Tuning a minibinder against a DUF4279 protein

The target, a DUF4279 domain-containing protein from Rhodanobacteraceae: MARLSDLDLDLRRLTPTVRAAFRLTSERHTLDHLLREVGIEGAVTWQKGESIASTALQRRTNGWCFELPPQRTYMLDDALTELLHALAPHRDEILALTRTLELDAHVALDTDIYEDRIPTGYLSPANVKAIATYGASLGTEIHLAEPNG

The starting binder, 73 residues long: SYEERIARKAERLAELYADMERKNKAGEEIAEEQAKEAVRLFLEIYEAARKSPEAYERYPDLMRDFQRLMLGQ

Backbone model:
Amino acid sequence: MARLSDLDLDLRRLTPTVRAAFRLTSERHTLDHLLREVGIEGAVTWQKGESIASTALQRRTNGWCFELPPQRTYMLDDALTELLHALAPHRDEILALTRTLELDAHVALDTDIYEDRIPTGYLSPANVKAIATYGASLGTEIHLAEPNG
Amino acid sequence: SYEERIARKAERLAELYADMERKNKAGEEIAEEQAKEAVRLFLEIYEAARKSPEAYERYPDLMRDFQRLMLGQ
């Protein structure tokens, strides 16, 4: 007998870590002004030609990106839902800027897995429709990592 | 049948979830064997969903709720 929080369960330890992000990019336009105009706290920008930290690569485009804190989940759709909820209050601004500046939009779902615990790839019809509303592509990556527990 | 077996696992997981959620909310202790059974069922349904996403569509609320309970979310 024990409190639920005190049980040592592999389910918790091996739960995938999903980083959901939304990016707007442009080869032509710098995007620093989007930090104010979209107004999502925690968004970051970069400029074309800027070095990508710890690599020999350089940014090929100007960018603006909002990334949620990492989420522990067996379901990619949970992480996507949270990202889309965070974007929703800013949808009209994002769409207007994307149209005016001809921006490329992208949703990224980047996952660290531990052992063989790959999250389910099912995405709800509502979430698929929301991605399409932004005119965004969707990308996923999976990286094997060591659990912190 | 395969679908029938998954449905039985989900029904059992739902029973365990309800009891575990009640005990957790009340600050009560949970038998380790009860928690292990629930985790096993969750993982079996999760593995089925990886092979046939349609299985997940039938139980998405249960799977999400159980995961949140186990992670303290």

The site combines the target's leucine-rich N-terminal stretch (Met1 to Thr15), a segment from Arg72 to Asp78, and a loop from Asp116 to Tyr122. The binder meets it mostly with its second and third helices and the loop following its first. Every structure and change in binding here is computed, and none has been confirmed by measurement.

The first mutant carries Ala35→Val in the binder's second helix, where alanine only grazes target Leu7. The mutation is expected to raise affinity. Valine packs against target Leu4, Leu7 and Leu9, and although a few contacts elsewhere fade, its extra methyl groups probably fill this greasy patch better. This becomes the best design so far.

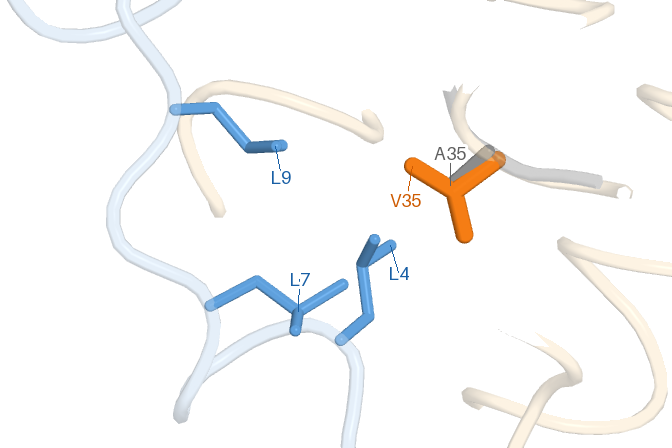
Ala35→Val beside target Leu4, Leu7 and Leu9, with the old side chain gray, the new one orange and target residues blue. Each close-up shows one of several predicted models, with close polar atoms joined by dashes; only those that persist from model to model count as bonds in the text.

Next come Glu32→Leu and Met70→Tyr. Glu32 rests on target Leu7, while Met70 lies against target Leu4 and Leu11 and hydrogen-bonds through its backbone to Arg12. The pair appears severely detrimental to predicted binding, and no reliable pose emerges. A rigid ring may not fit where flexible methionine did, but either mutation could be responsible.

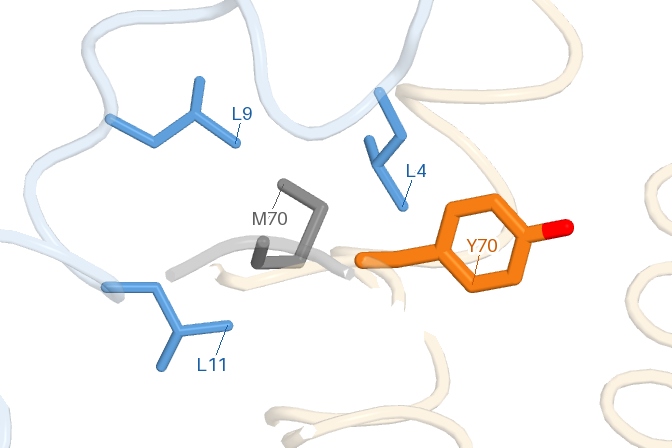
Met70→Tyr with target Leu4, Leu9 and Leu11.

Glu28→Tyr and Glu57→Tyr replace a loop residue that brushes target Arg3 and a third-helix residue that packs against and hydrogen-bonds to target Tyr122. Predicted affinity holds steady. Tyr28 stays peripheral, while Tyr57 gives up the hydrogen bond and lies on target Met75 and Tyr122, perhaps an even trade. Neither is kept.

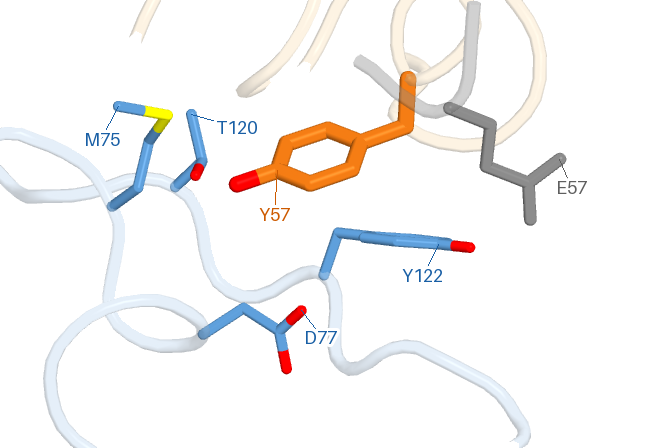
Glu57→Tyr with target Met75, Asp77, Thr120 and Tyr122.

Another mutant pairs Leu43→Phe, at a second-helix residue touching target Leu11, with Glu57→Leu, at the partner of target Tyr122. Together they are predicted to weaken binding. Phe43 reaches target Tyr74 and Arg117 as well as Leu11, and Leu57 keeps the packing without the hydrogen bond. Wider contact need not mean better fit, though the cost cannot be assigned to either mutation.

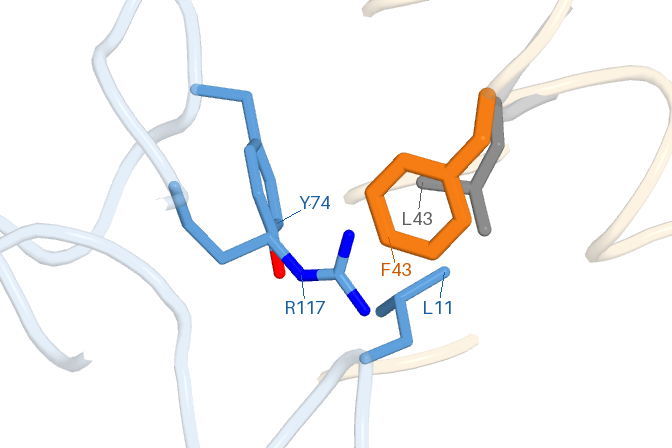
Leu43→Phe with target Leu11, Tyr74 and Arg117.

Tyr56→His and Arg64→Asn both alter the third helix. Tyr56 touches target Met75, Asp77 and Tyr122, and Arg64 forms a salt bridge with target Asp78. The short version of the prediction: likely no change. His56 retains Met75 and Tyr122, and Asn64 settles against Met75, suggesting that the salt bridge is dispensable in this combination. The best design so far stands.

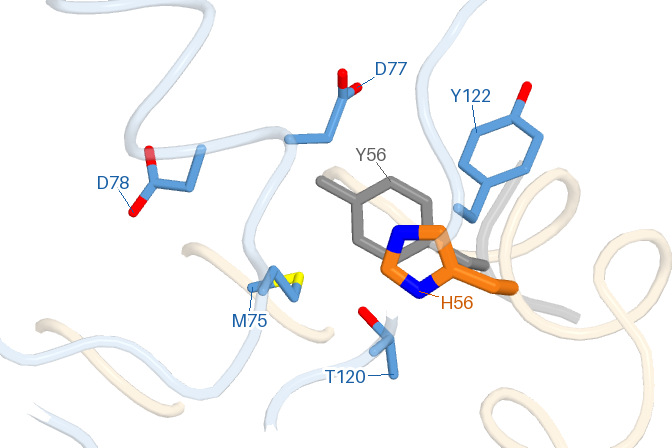
Tyr56→His with target Met75, Asp77, Asp78 and Tyr122.

Now consider Ile30→Tyr and Arg50→Thr. The loop residue Ile30 shares a backbone hydrogen bond with target Ala2, and Arg50 leans on target Thr120. With both mutations, modelled binding appears diminished. Tyr30 keeps its bond and adds target Leu4, but the short Thr50 hardly reaches target Ile118. Other binder residues lose touch with target Ala2, Leu4 and Leu7, so the ring may disturb its neighbors.

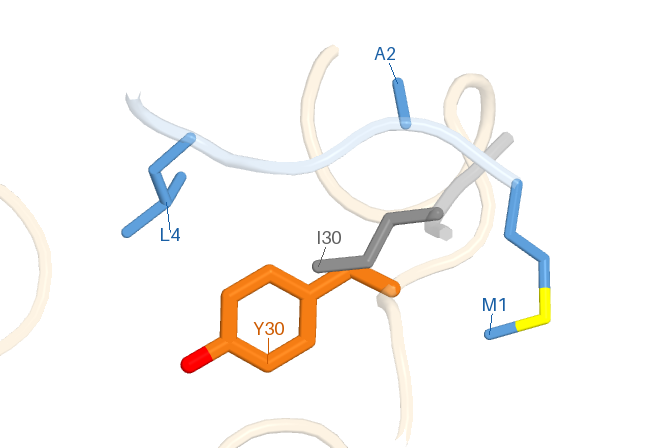
Ile30→Tyr with target Met1, Ala2 and Leu4.

Glu57→Trp, on its own, again replaces the glutamate bonded to target Tyr122. It is expected to leave affinity intact. Tryptophan spreads across target Met75, Thr120 and Tyr122 without the hydrogen bond. As with tyrosine here, aromatic packing seems to compensate and no more, so glutamate stays.

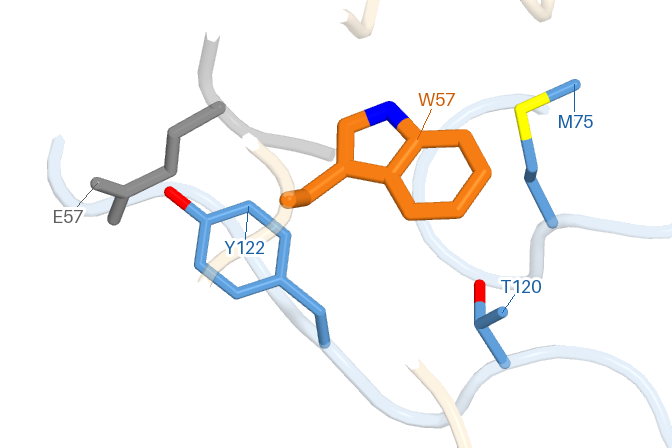
Glu57→Trp with target Met75, Thr120 and Tyr122.

Arg50→Tyr changes the second-helix residue resting on target Thr120. It appears inconsequential for predicted binding and is not kept. Tyrosine packs on target Ile118 and hydrogen-bonds to the backbone of Ile118 and Pro119. Meanwhile binder Pro53 leaves target Tyr122 and binder Tyr56 leaves target Met75, which may cancel the gain.

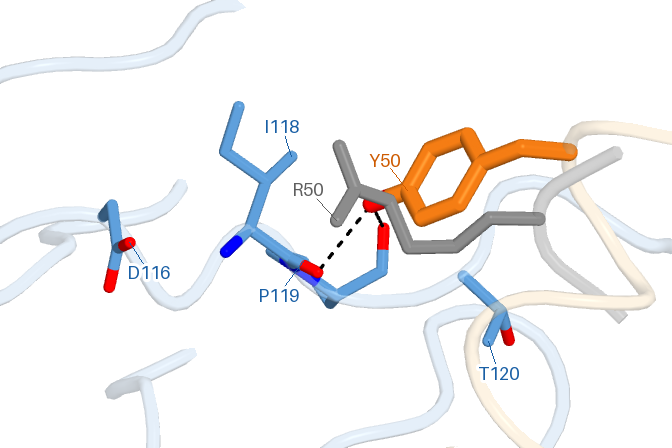
Arg50→Tyr with target Asp116, Ile118, Pro119 and Thr120.

Arg40→Glu and Ala55→Ile, in the second and third helices, change residues with no consistent target contact. Predicted affinity rises sharply. Neither new side chain holds a contact either, but binder Leu43 now meets target Arg117, and binder Arg50 meets target Ile118 and Pro119. Altered charge or internal packing may seat the helices better, although the contacts do not establish the cause or which mutation matters. Both join Val35 in the best design so far.

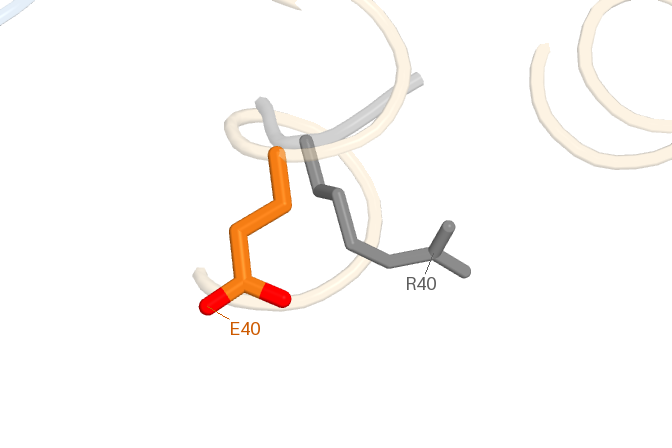
Arg40→Glu, with no target residue near enough to draw.

Ala31→Ser changes a loop residue that just skims target Met1. It is predicted to leave binding unchanged. Serine is equally distant, and although binder Ile30 regains target Leu4, a small side chain at this edge probably has little to offer. Alanine stays.

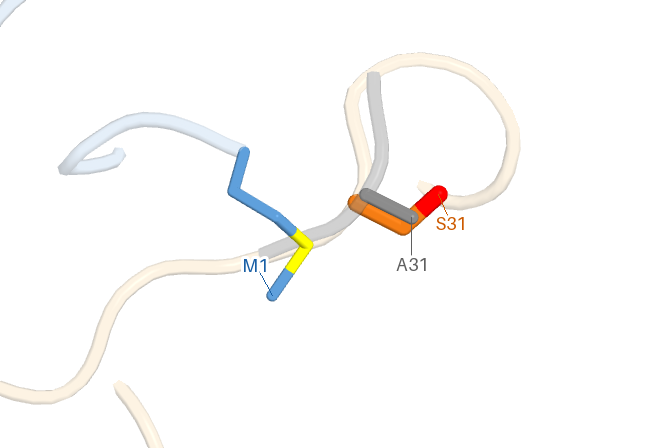
Ala31→Ser with target Met1.

Met63→Gln replaces a third-helix methionine lying against target Met75. The computed verdict: likely worse binding. Glutamine still touches Met75, but its polar amide is presumably a poorer partner for that oily side chain. Binder Tyr46 also loses target Thr120, and binder Arg50 loses target Ile118 and Pro119.

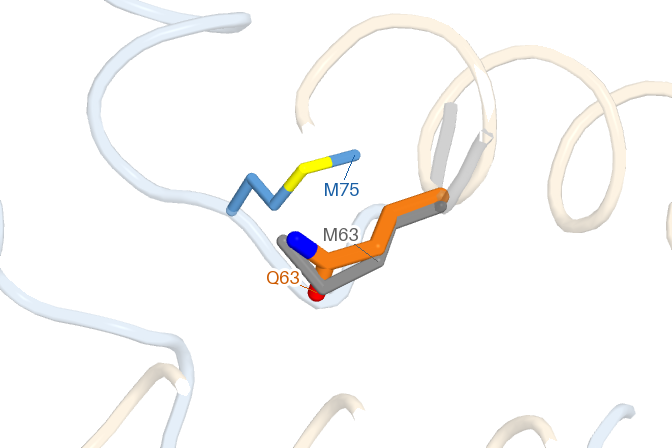
Met63→Gln with target Met75.

Arg64→Leu comes with Leu69→Lys. Arg64 now packs on target Met75 besides pairing with Asp78, and Leu69 sits on target Leu4. In their presence, predicted binding appears greatly diminished. Both replacements keep the packing, and binder Arg68 takes over the salt bridge, but the binder's loop loses its hydrogen bonds to target Ala2 and Arg3. Since the earlier Asn64 mutant tolerated losing that bridge, a charge beside Leu4 is the likelier problem, though it is not tested alone.

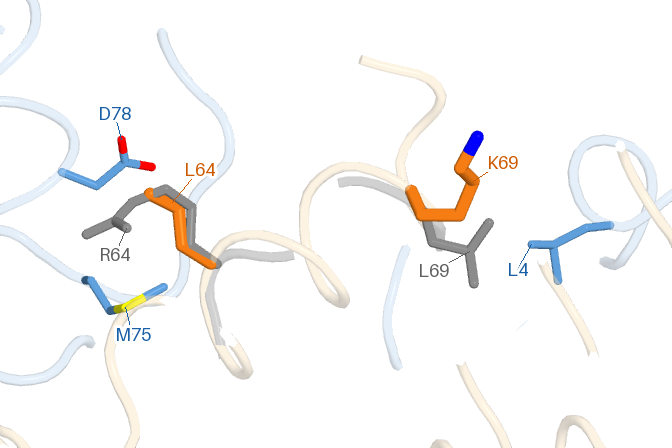
Arg64→Leu and Leu69→Lys with target Leu4, Met75 and Asp78.

Leu43→Asp alters the residue now spanning target Leu11 and Arg117. It is expected to lower affinity. Aspartate scarcely reaches either and forms no salt bridge with the arginine, while binder Tyr46 and Arg50 slip off target Ile118. The position seems to need nonpolar packing more than a complementary charge.

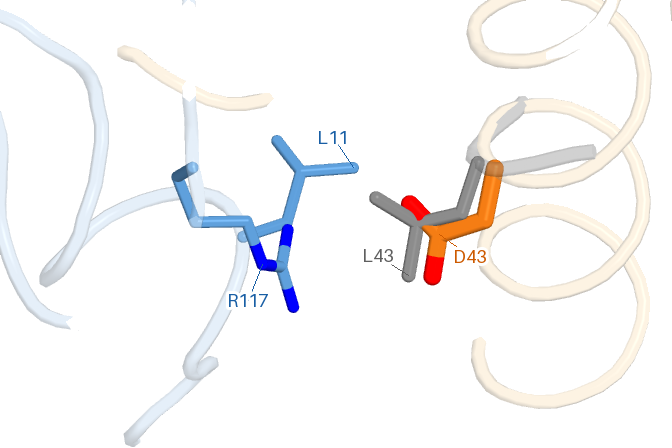
Leu43→Asp with target Leu11 and Arg117.

Asn24→Tyr and Val39→Leu enlarge a first-helix residue touching target Leu4 and a second-helix residue touching target Leu11. The combination appears detrimental to modelled binding. Each new side chain keeps the same partner and finds no other. Crowding is possible, but the contacts do not explain the loss.

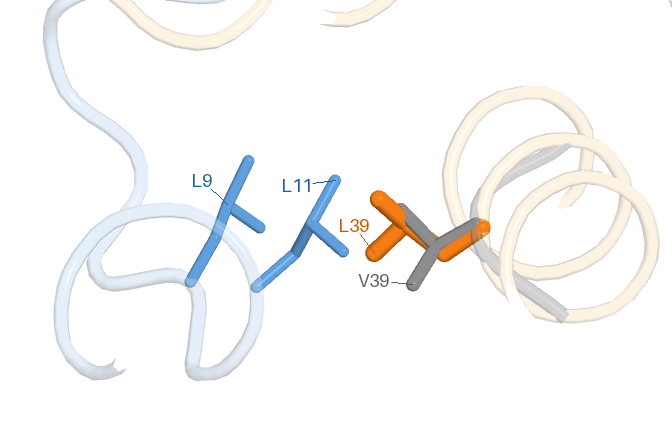
Val39→Leu with target Leu9 and Leu11.

Met20→Gln and Ala49→Asp change residues at the fringe of the interface, lightly touching target Leu4 and Thr120 respectively. Predicted affinity falls steeply, and the binder cannot be placed with confidence. Both mutations make a nonpolar position polar, which might upset the binder's own packing, but that remains a guess.

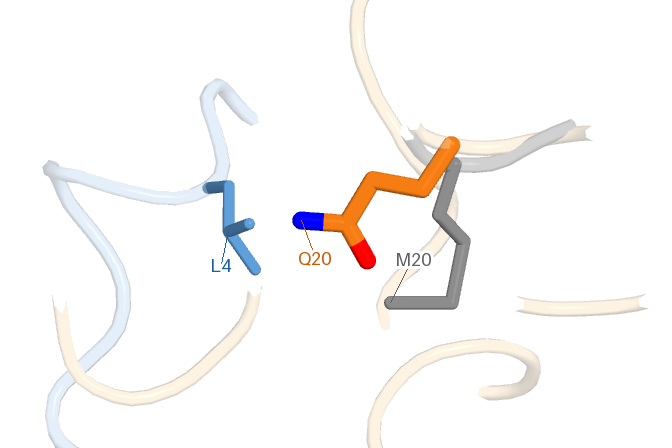
Met20→Gln near target Leu4, with the mutant laid onto the earlier design's pose.

Tyr46→Arg is paired with Met63→Ile. Tyr46 nestles among target Tyr74, Ile118, Pro119 and Thr120 and hydrogen-bonds to the Ile118 backbone, while Met63 touches target Met75. The mutant is predicted to bind much more weakly. Arg46 keeps the bond and Tyr74 but no longer packs on the loop, and binder Arg50 loses target Pro119 and Thr120. Losing the ring is a plausible cause, though Ile63, still on Met75, may contribute.

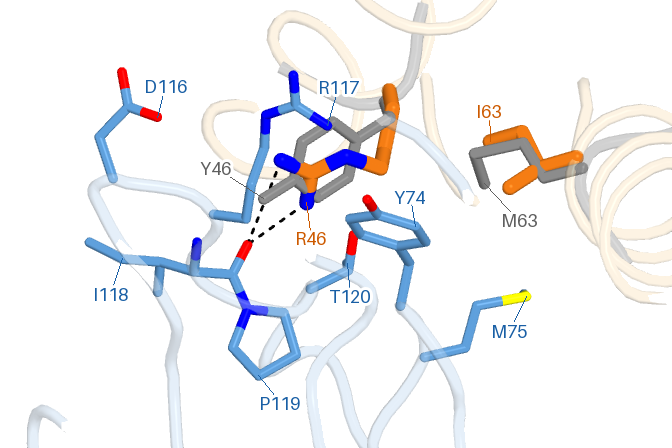
Tyr46→Arg and Met63→Ile with target Tyr74, Met75, Ile118, Pro119 and Thr120.

Tyr56→Phe removes just a hydroxyl from a ring now touching target Met75, Thr120 and Tyr122. The prediction in short: likely much worse binding. Phenylalanine loses Thr120, and binder Arg50 loses target Pro119, while binder Gln67 gains target Met75 and Asp78. Histidine was tolerated here in an earlier double mutant, so a polar group on the ring may matter, but the contacts hardly account for so large a drop.

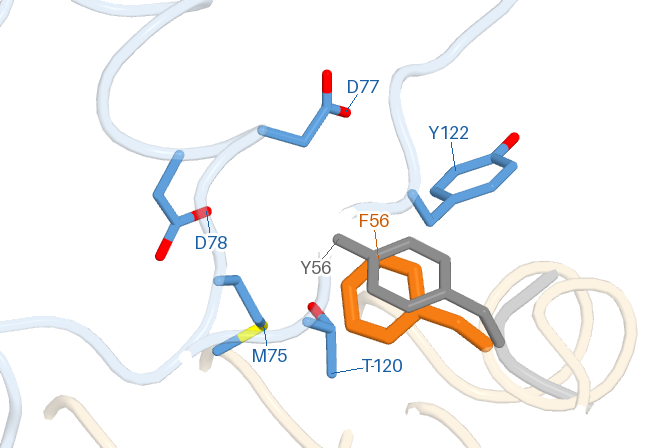
Tyr56→Phe with target Met75, Asp77, Thr120 and Tyr122.

Glu29→Tyr changes a loop residue lying against target Met1 and Ala2. With it, predicted binding appears unaffected. Tyrosine adds target Arg3, but binder Gly27 loses its backbone hydrogen bond to that residue, perhaps another even exchange. It is not kept.

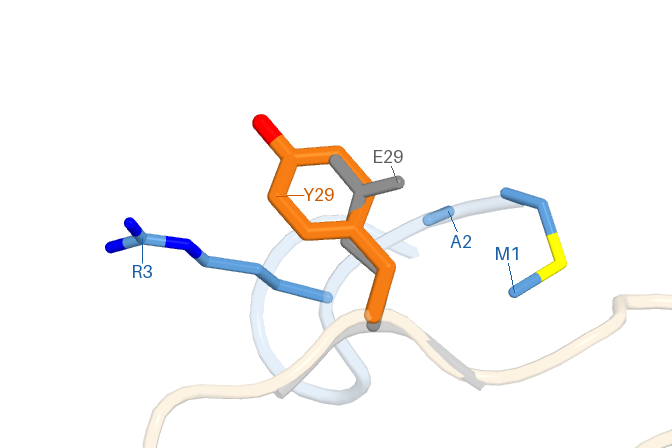
Glu29→Tyr with target Met1, Ala2 and Arg3.

The best design overall carries Ala35→Val, Arg40→Glu and Ala55→Ile. It has a confidently modelled interface and is predicted to bind far better than the starting binder.

Its sequence: SYEERIARKAERLAELYADMERKNKAGEEIAEEQVKEAVELFLEIYEAARKSPEIYERYPDLMRDFQRLMLGQ

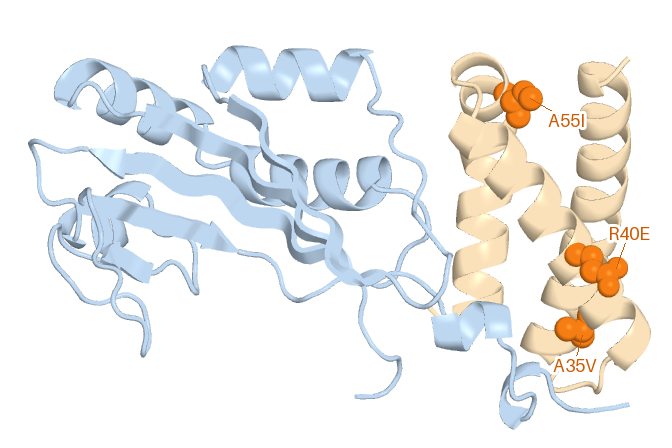
The final complex, with the target pale blue, the binder pale orange, and the side chains changed by Ala35→Val, Arg40→Glu and Ala55→Ile as orange spheres.

What does this target want? The predictions favor well-fitted nonpolar side chains over its Leu4, Leu7, Leu9 and Leu11, supplied by binder Val35, Val39, Phe42, Leu43, Leu69 and Met70. They favor methionine at binder position 63 against target Met75, and tyrosines at 46 and 56 against the target's Ile118 to Tyr122 loop, with Arg50 alongside. Glu40 and Ile55 are favored as a pair, despite lying outside the contact surface.

Hydrogen bonds from binder Gly27, Ile30, Tyr46, Gln67 and Met70 complete the modelled interface, though their individual worth is untested. Binder positions 28, 29, 31 and 57 accept some substitutions without predicted gain.

The predictions argue against aspartate at binder position 43, glutamine at 63 and phenylalanine at 56. Less certainly, since the evidence comes from double mutants, they discourage extra bulk at 24, 30, 39, 43 and 70, and polar or charged replacements at 20, 46, 49 and 69. Above all, they favor preserving the fit at both the leucine patch and the Ile118 loop over simply adding contacts.